Client: A phenylalanine sits on a helix at the site of interest in my target, a bacterial HEPN domain-containing protein.

The target sequence is: MKPETTEWIDKAEGDRTVAQREMRAADPVWNVVSFLAQQCAEKYLKAFLEEHNIAFGKIHDLVVLLNSTGGLIPELDSQRQSLAHLSTFGIATRYPGAQADRRAAEDSMKTAESVRTVVRAKLQLP

My 65-residue minibinder starts as: SAIEEAIEEFKSAPGSMTSRERFNRAWEIAREAESSGLSDVELDEFFEWLEELIFMLFDEREEEQ

A model of the two together, with the target as the first chain:
Amino acid sequence: MKPETTEWIDKAEGDRTVAQREMRAADPVWNVVSFLAQQCAEKYLKAFLEEHNIAFGKIHDLVVLLNSTGGLIPELDSQRQSLAHLSTFGIATRYPGAQADRRAAEDSMKTAESVRTVVRAKLQLP
Amino acid sequence: SAIEEAIEEFKSAPGSMTSRERFNRAWEIAREAESSGLSDVELDEFFEWLEELIFMLFDEREEEQ
Repeated sequence: MKPETTEWIDKAEGDRTVAQREMRAADPVWNVVSFLAQQCAEKYLKAFLEEHNIAFGKIHDLVVLLNSTGGLIPELDSQRQSLAHLSTFGIATRYPGAQADRRAAEDSMKTAESVRTVVRAKLQLP
Repeated sequence: SAIEEAIEEFKSAPGSMTSRERFNRAWEIAREAESSGLSDVELDEFFEWLEELIFMLFDEREEEQ
């Protein structure tokens, strides 16, 4: 696996770890969880693109990143709506004032875990 | 740049702010910077800064516990 691909995965795992710890905190900041979940999913998609030598720009929209895979991850096609929703917890969102609550954070983590699982399988990781 | 000014203003925030208040302020700064038409490079740098800020605030909360 390319060193650059490993770097993306390591950063994504860091985001996941902190998000999981925040979920367990006494008074979680749900926006932090959702933002880190989005970052985790983003970095996993970028790791896939990197390993397959597919150029990508400075992109934070998860559906755009999935489209860039050229259909190589068909397992995520059913998750496009969830990925679009998760993208709204990044900075480039059109919903002013939208705040994550517990349910939104849980859904965000579920979507990020799904992306993580599928991409790790594609990269032959445990 | 507007991102650099926002980062410096946040770093100078009063130490009395709670982690939630600091995150909410960072979020407001991010949305204001985004609305000013950030380049892809500037936006990428801002995301990295926001993650670092979250990690610092997380560490501060652990020290308080």

Consultant: Every structure and outcome here is an in silico prediction, not a measurement. Mutations are the binder's, and each variant is compared with the parent sequence, the best design so far.

Client: What do A30L, L43I and L50Y do together?

Consultant: The starting design has no reliable pose, so the old residues have no assignable contacts. This variant underperforms in silico. It has no reliable pose either, leaving the cause unknown.

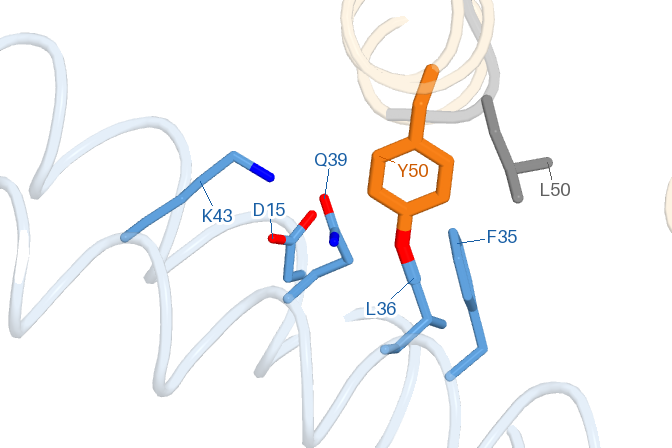
L50Y near target F35, L36 and Q39, with the old binder overlaid on the new pose: old side chain gray, new orange, target residues blue. Throughout, dashed lines are the polar contacts of just the one model drawn; the description keeps to bonds found in a majority of the models.

Client: And F47D, E51S and I54F, all in helix 3?

Consultant: Again the original contacts are unknown. The result is a poorer predicted binder, with no trustworthy placement to explain why.

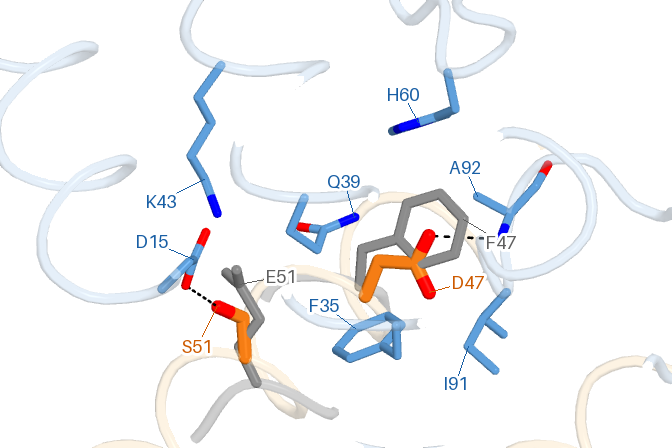
F47D and E51S near target F35, K43 and H60.

Client: What about reversing a charge in helix 2 with E34K?

Consultant: E34 has no known partner. Predicted binding is about the same, and the pose stays uncertain.

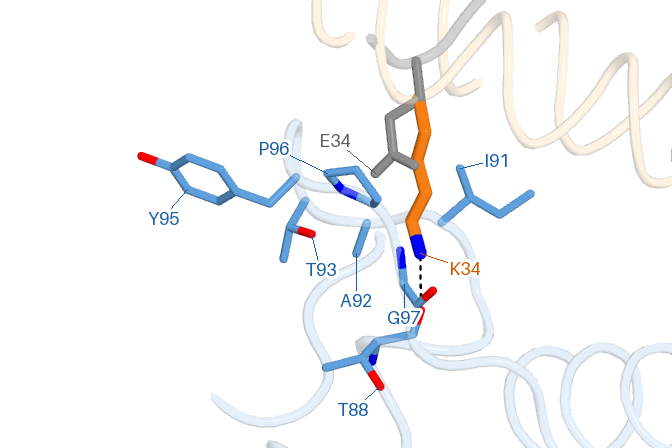
E34K near target I91, A92 and T93, with the old binder overlaid.

Client: How about D44V, L50A, F58M and E62Q?

Consultant: These helix 3 residues also lack defined contacts. The set is predicted to destabilize the complex, with no dependable geometry to suggest a reason.

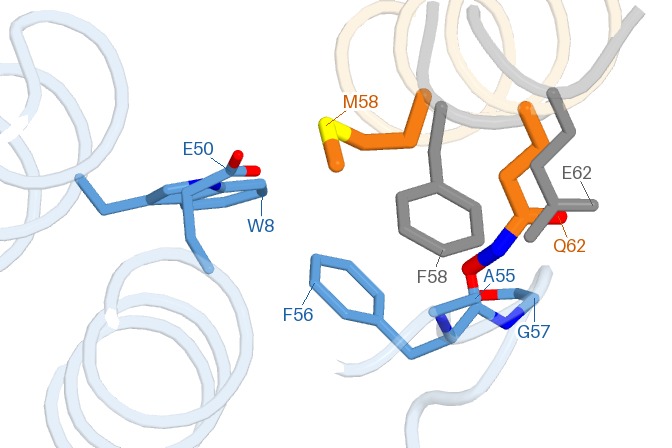
F58M and E62Q near target W8, E50 and F56, with the old binder overlaid.

Client: R31N, F55L and R61K?

Consultant: Their starting partners are unknown too. The variant performs about like the parent sequence in silico, and its position remains unresolved.

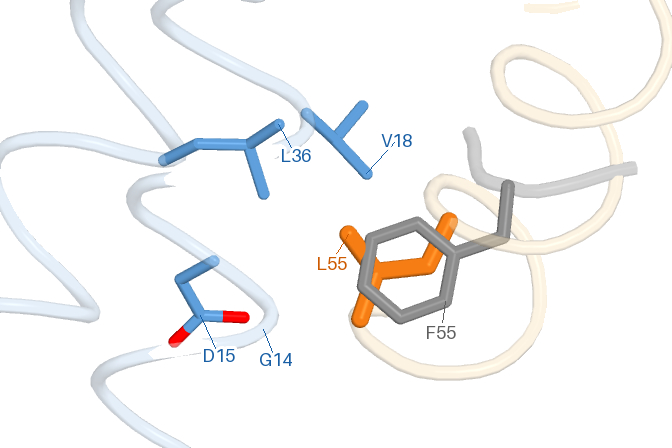
F55L near target D15, V18 and L36.

Client: What of F23Q, F47N, F58M and E62Q?

Consultant: This replaces three phenylalanines and a glutamate, none reliably placed against the target. Predicted binding hardly changes, and no clear pose emerges.

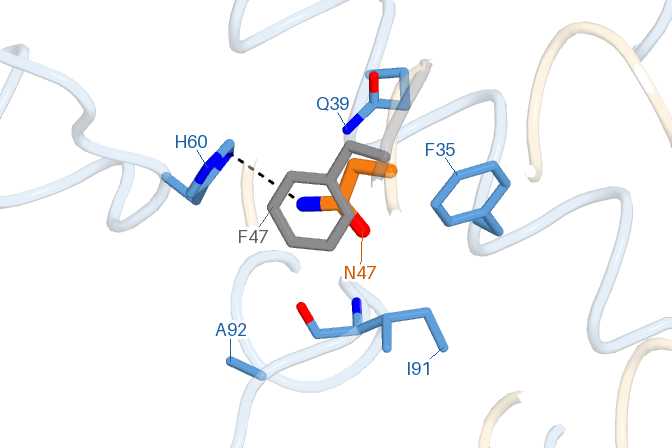
F47N near target F35, H60 and I91.

Client: And F58V alone?

Consultant: F58, in helix 3, has no established contact. The mutation is predicted to stabilize the complex, and this becomes the parent sequence. A credible pose appears, with V58 against target V18 and R21. A compact side chain probably lets the helices approach more closely than phenylalanine does.

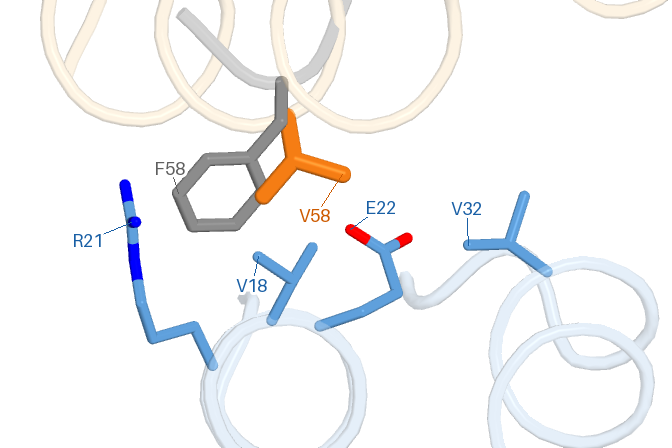
F58V near target V18, R21 and E22.

Client: What happens with F23L and F55H?

Consultant: F23, in helix 2, rests on target V29 and V32; F55, in helix 3, on target D15, V18 and L36. The pair outperforms in silico, and both carry forward. L23 keeps both valines and adds target E22. H55 touches target G14, D15 and V18 and hydrogen-bonds to D15. Histidine plausibly suits this partly polar patch, though either mutation could be responsible.

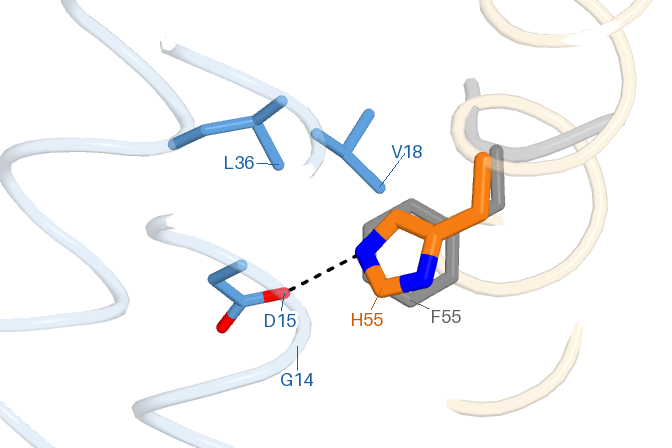
F55H near target G14, D15 and V18.

Client: How do W27T, V58H and R61K fare?

Consultant: W27 covers target N31, V32 and F35, and V58 meets target V18, R21 and E22. R61 forms a salt bridge with target E22 and hydrogen-bonds to the target's D27 backbone. This is a far poorer predicted binder, and the pose becomes unreliable. Losing two hydrophobic contacts at once may be why.

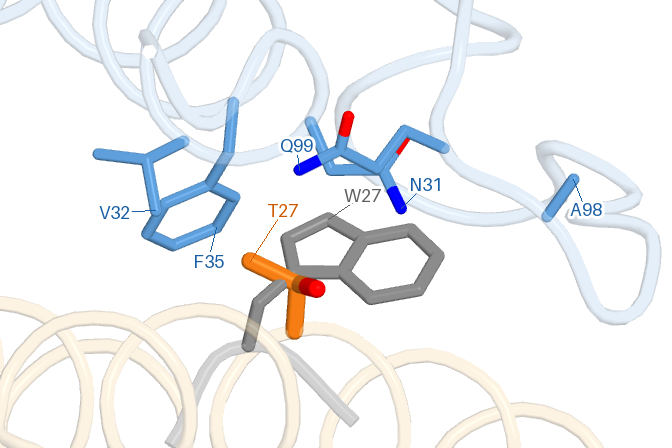
W27T near target N31, V32 and F35.

Client: What about E34G, V41D and R61I?

Consultant: E34 touches target A92, V41 has no lasting partner, and R61 holds target E22 and D27. The variant is a better predicted binder and becomes the parent sequence. The pose shifts, and G34 and I61 make no consistent contact, but D41 forms a salt bridge with target K58. Binder R20 now pairs with target E22, and binder D40 with target R94. These charge pairs may outweigh those lost.

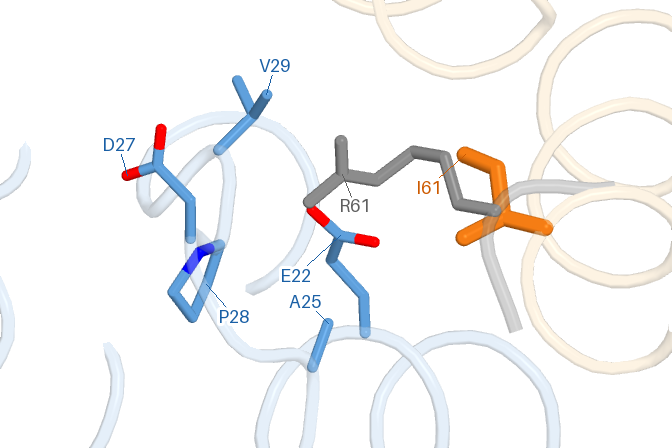
R61I near target E22 and D27.

Client: And W27M with I61K?

Consultant: W27 lies across target V29, N31, V32 and F35, while I61 has no regular partner. In silico it is roughly a tie, so neither is kept. M27 retains all but V29, and K61 forms salt bridges with target E22 and D27. Binder R20 loses its own bridge to E22, so gains and losses may cancel.

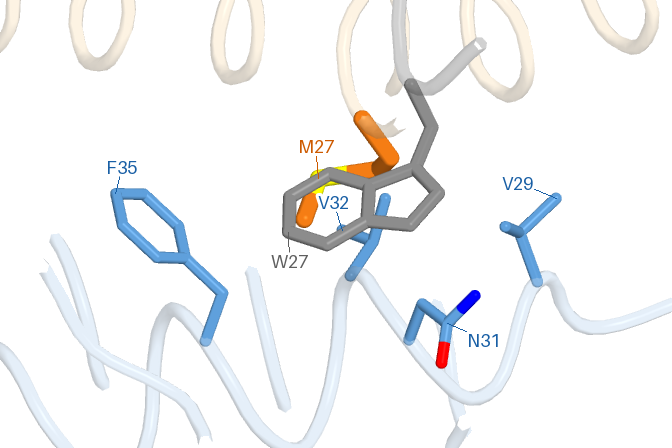
W27M near target V29, N31, V32 and F35.

Client: Suppose W27M comes with A30K, F47L and I54V?

Consultant: W27 has those same partners, and A30 has none that persist. F47 touches target F35 and I91; I54 touches target V32, F35 and L36. Together the mutations are predicted to stabilize the complex, and all four are kept. M27 still covers N31, V32 and F35, L47 adds target H60, and V54 keeps only L36. K30 lies along F35 and hydrogen-bonds to the backbone of target F89 and G90. Lysine's greasy stem and charged tip could suit a ring beside a loop, but its contribution isn't isolated.

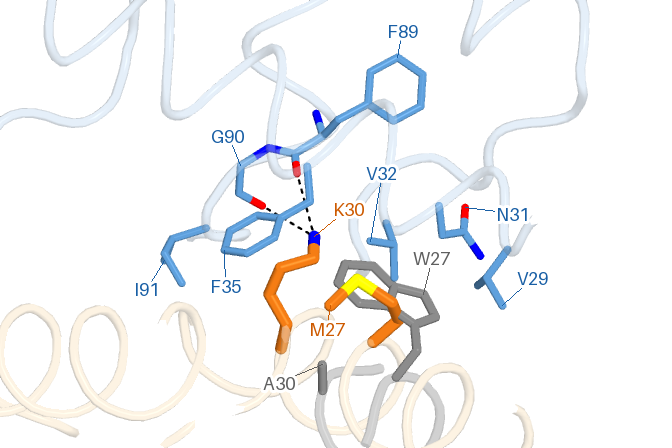
W27M and A30K near target V32, F35, F89 and G90.

Client: What do L23F, S35K and E51D do?

Consultant: L23 sits on target V29 and V32, and S35 grazes target A92 and T93. E51 touches target F35 and Q39 and pairs with target K43, despite lying near the like-charged target D15. The variant underperforms badly in silico. The pose shifts: F23 moves to target N31, V32 and F35, K35 has no lasting contact, and D51 lands on target I91 and A92. Aspartate may be too short to hold K43, and the bulkier ring may displace helix 2.

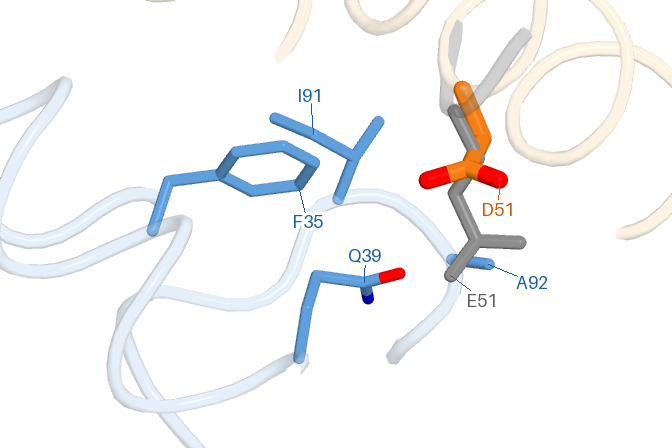
E51D near target F35, Q39, I91 and A92, with the old binder overlaid.

Client: R20W, M27P and L47F?

Consultant: R20 rests on target D27 and V29, hydrogen-bonding to the D27 backbone. M27 covers target N31, V32 and F35, and L47 meets target F35, H60 and I91. The set is predicted to destabilize the complex severely. W20 finds no stable partner, P27 loses F35, and F47 touches only target T93. Proline probably disturbs helix 2, compounding the lost packing around F35.

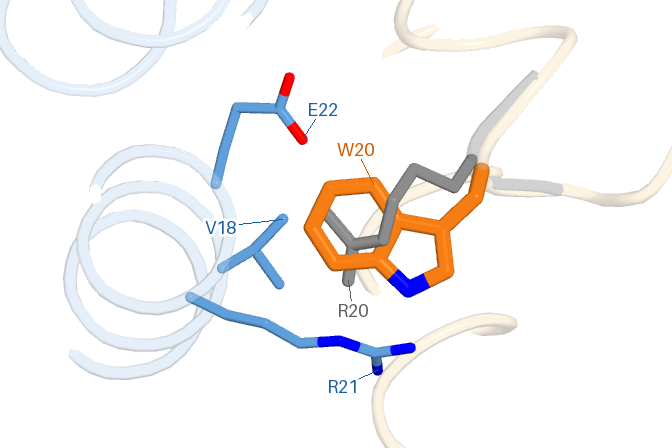
R20W near target V18, R21 and E22, with the old binder overlaid.

Client: How about D41N, D44N, H55L and V58I?

Consultant: Both aspartates form salt bridges with target K58, and D44 hydrogen-bonds to target H60. H55 hydrogen-bonds to target D15, and V58 contacts target V18, R21 and E22. The result is a much poorer predicted binder. N41 loses contact, N44 only brushes target R94, L55 grazes target Q39 and K43, and I58 moves to target L36. Removing both charges and the histidine's hydrogen bond likely lets helix 3 slip.

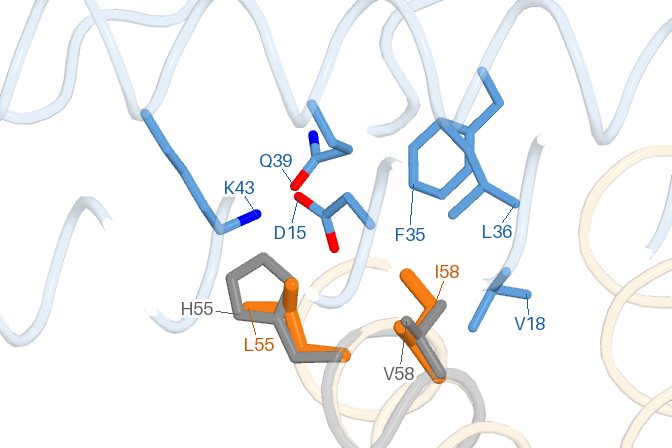
V58I and H55L near target D15, V18, L36 and Q39, with the old binder overlaid.

Client: And M27G with A33H?

Consultant: M27 spans target N31, V32 and F35, while A33 just brushes target I91. This pair underperforms in silico. H33 still only skims I91, and G27 loses F35 and scarcely reaches the other two. Glycine presumably leaves a gap and loosens the helix.

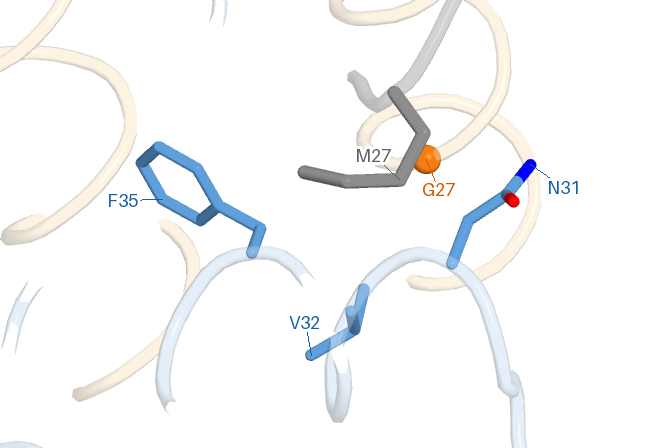
M27G near target N31, V32 and F35.

Client: What about A6L, R20H and I61K?

Consultant: A6, in helix 1, and I61 have no steady partners. R20 contacts target V29 and D27, including the D27 backbone. The variant outperforms in silico, and all three are kept. L6 makes no lasting contact, while H20 preserves the arginine's contacts and adds another hydrogen bond to D27. K61 forms salt bridges with target E22 and D27 and bonds to the D27 backbone. Since I61K brought no net gain alongside W27M, its value may depend on neighbors such as H20.

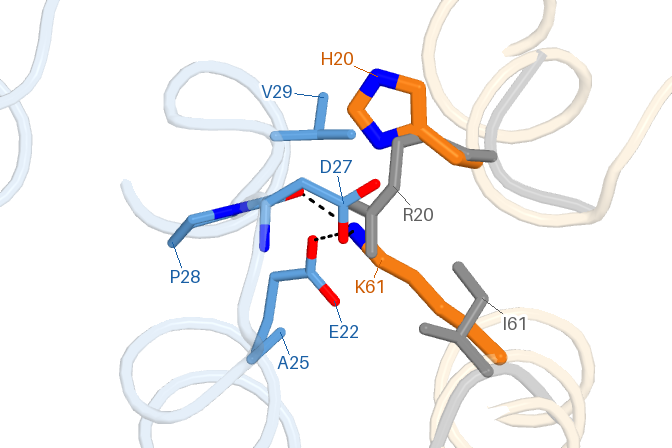
R20H and I61K near target E22, D27 and V29.

Client: Which design is best overall?

Consultant: That last variant, a far better predicted binder than the start, with a confidently modelled interface: SAIEELIEEFKSAPGSMTSHERLNRAMEIKREAGSSGLSDDELDEFLEWLEELVHMLVDEKEEEQ

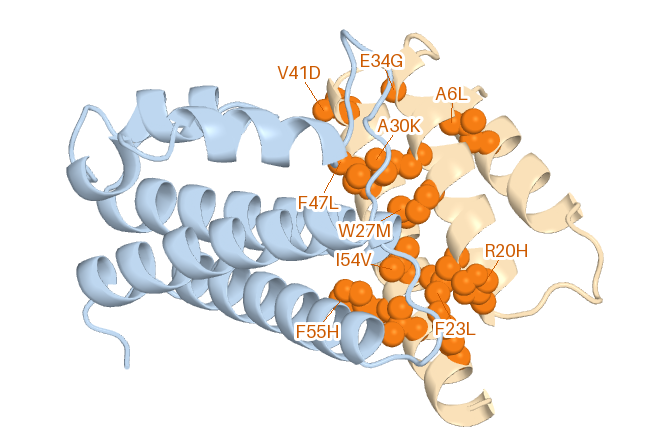
The final complex, target pale blue and binder pale orange, with side chains that differ from the start as orange spheres.

Client: So what does this target want?

Consultant: The predictions favor a largely hydrophobic center, with binder M27, K30, L47 and L50 around target F35. Binder L23 covers target V29 and V32, and V54 meets target L36. At binder position 58 they favor a compact valine against target V18, the only gain traced to a single mutation.

Around that center they favor matched polar groups: binder D41 and D44 by target K58 and H60, E51 by target K43, H55 by target D15, and D59 and E62 by target R21. Binder H20 and K61 address the acidic patch at target E22 and D27.

They disfavor glycine, proline or threonine at binder position 27, bulky rings at 20, 23 and 47, shortening E51, and neutralizing D41 and D44. Those cautions come from combined mutations, so each remains an inference.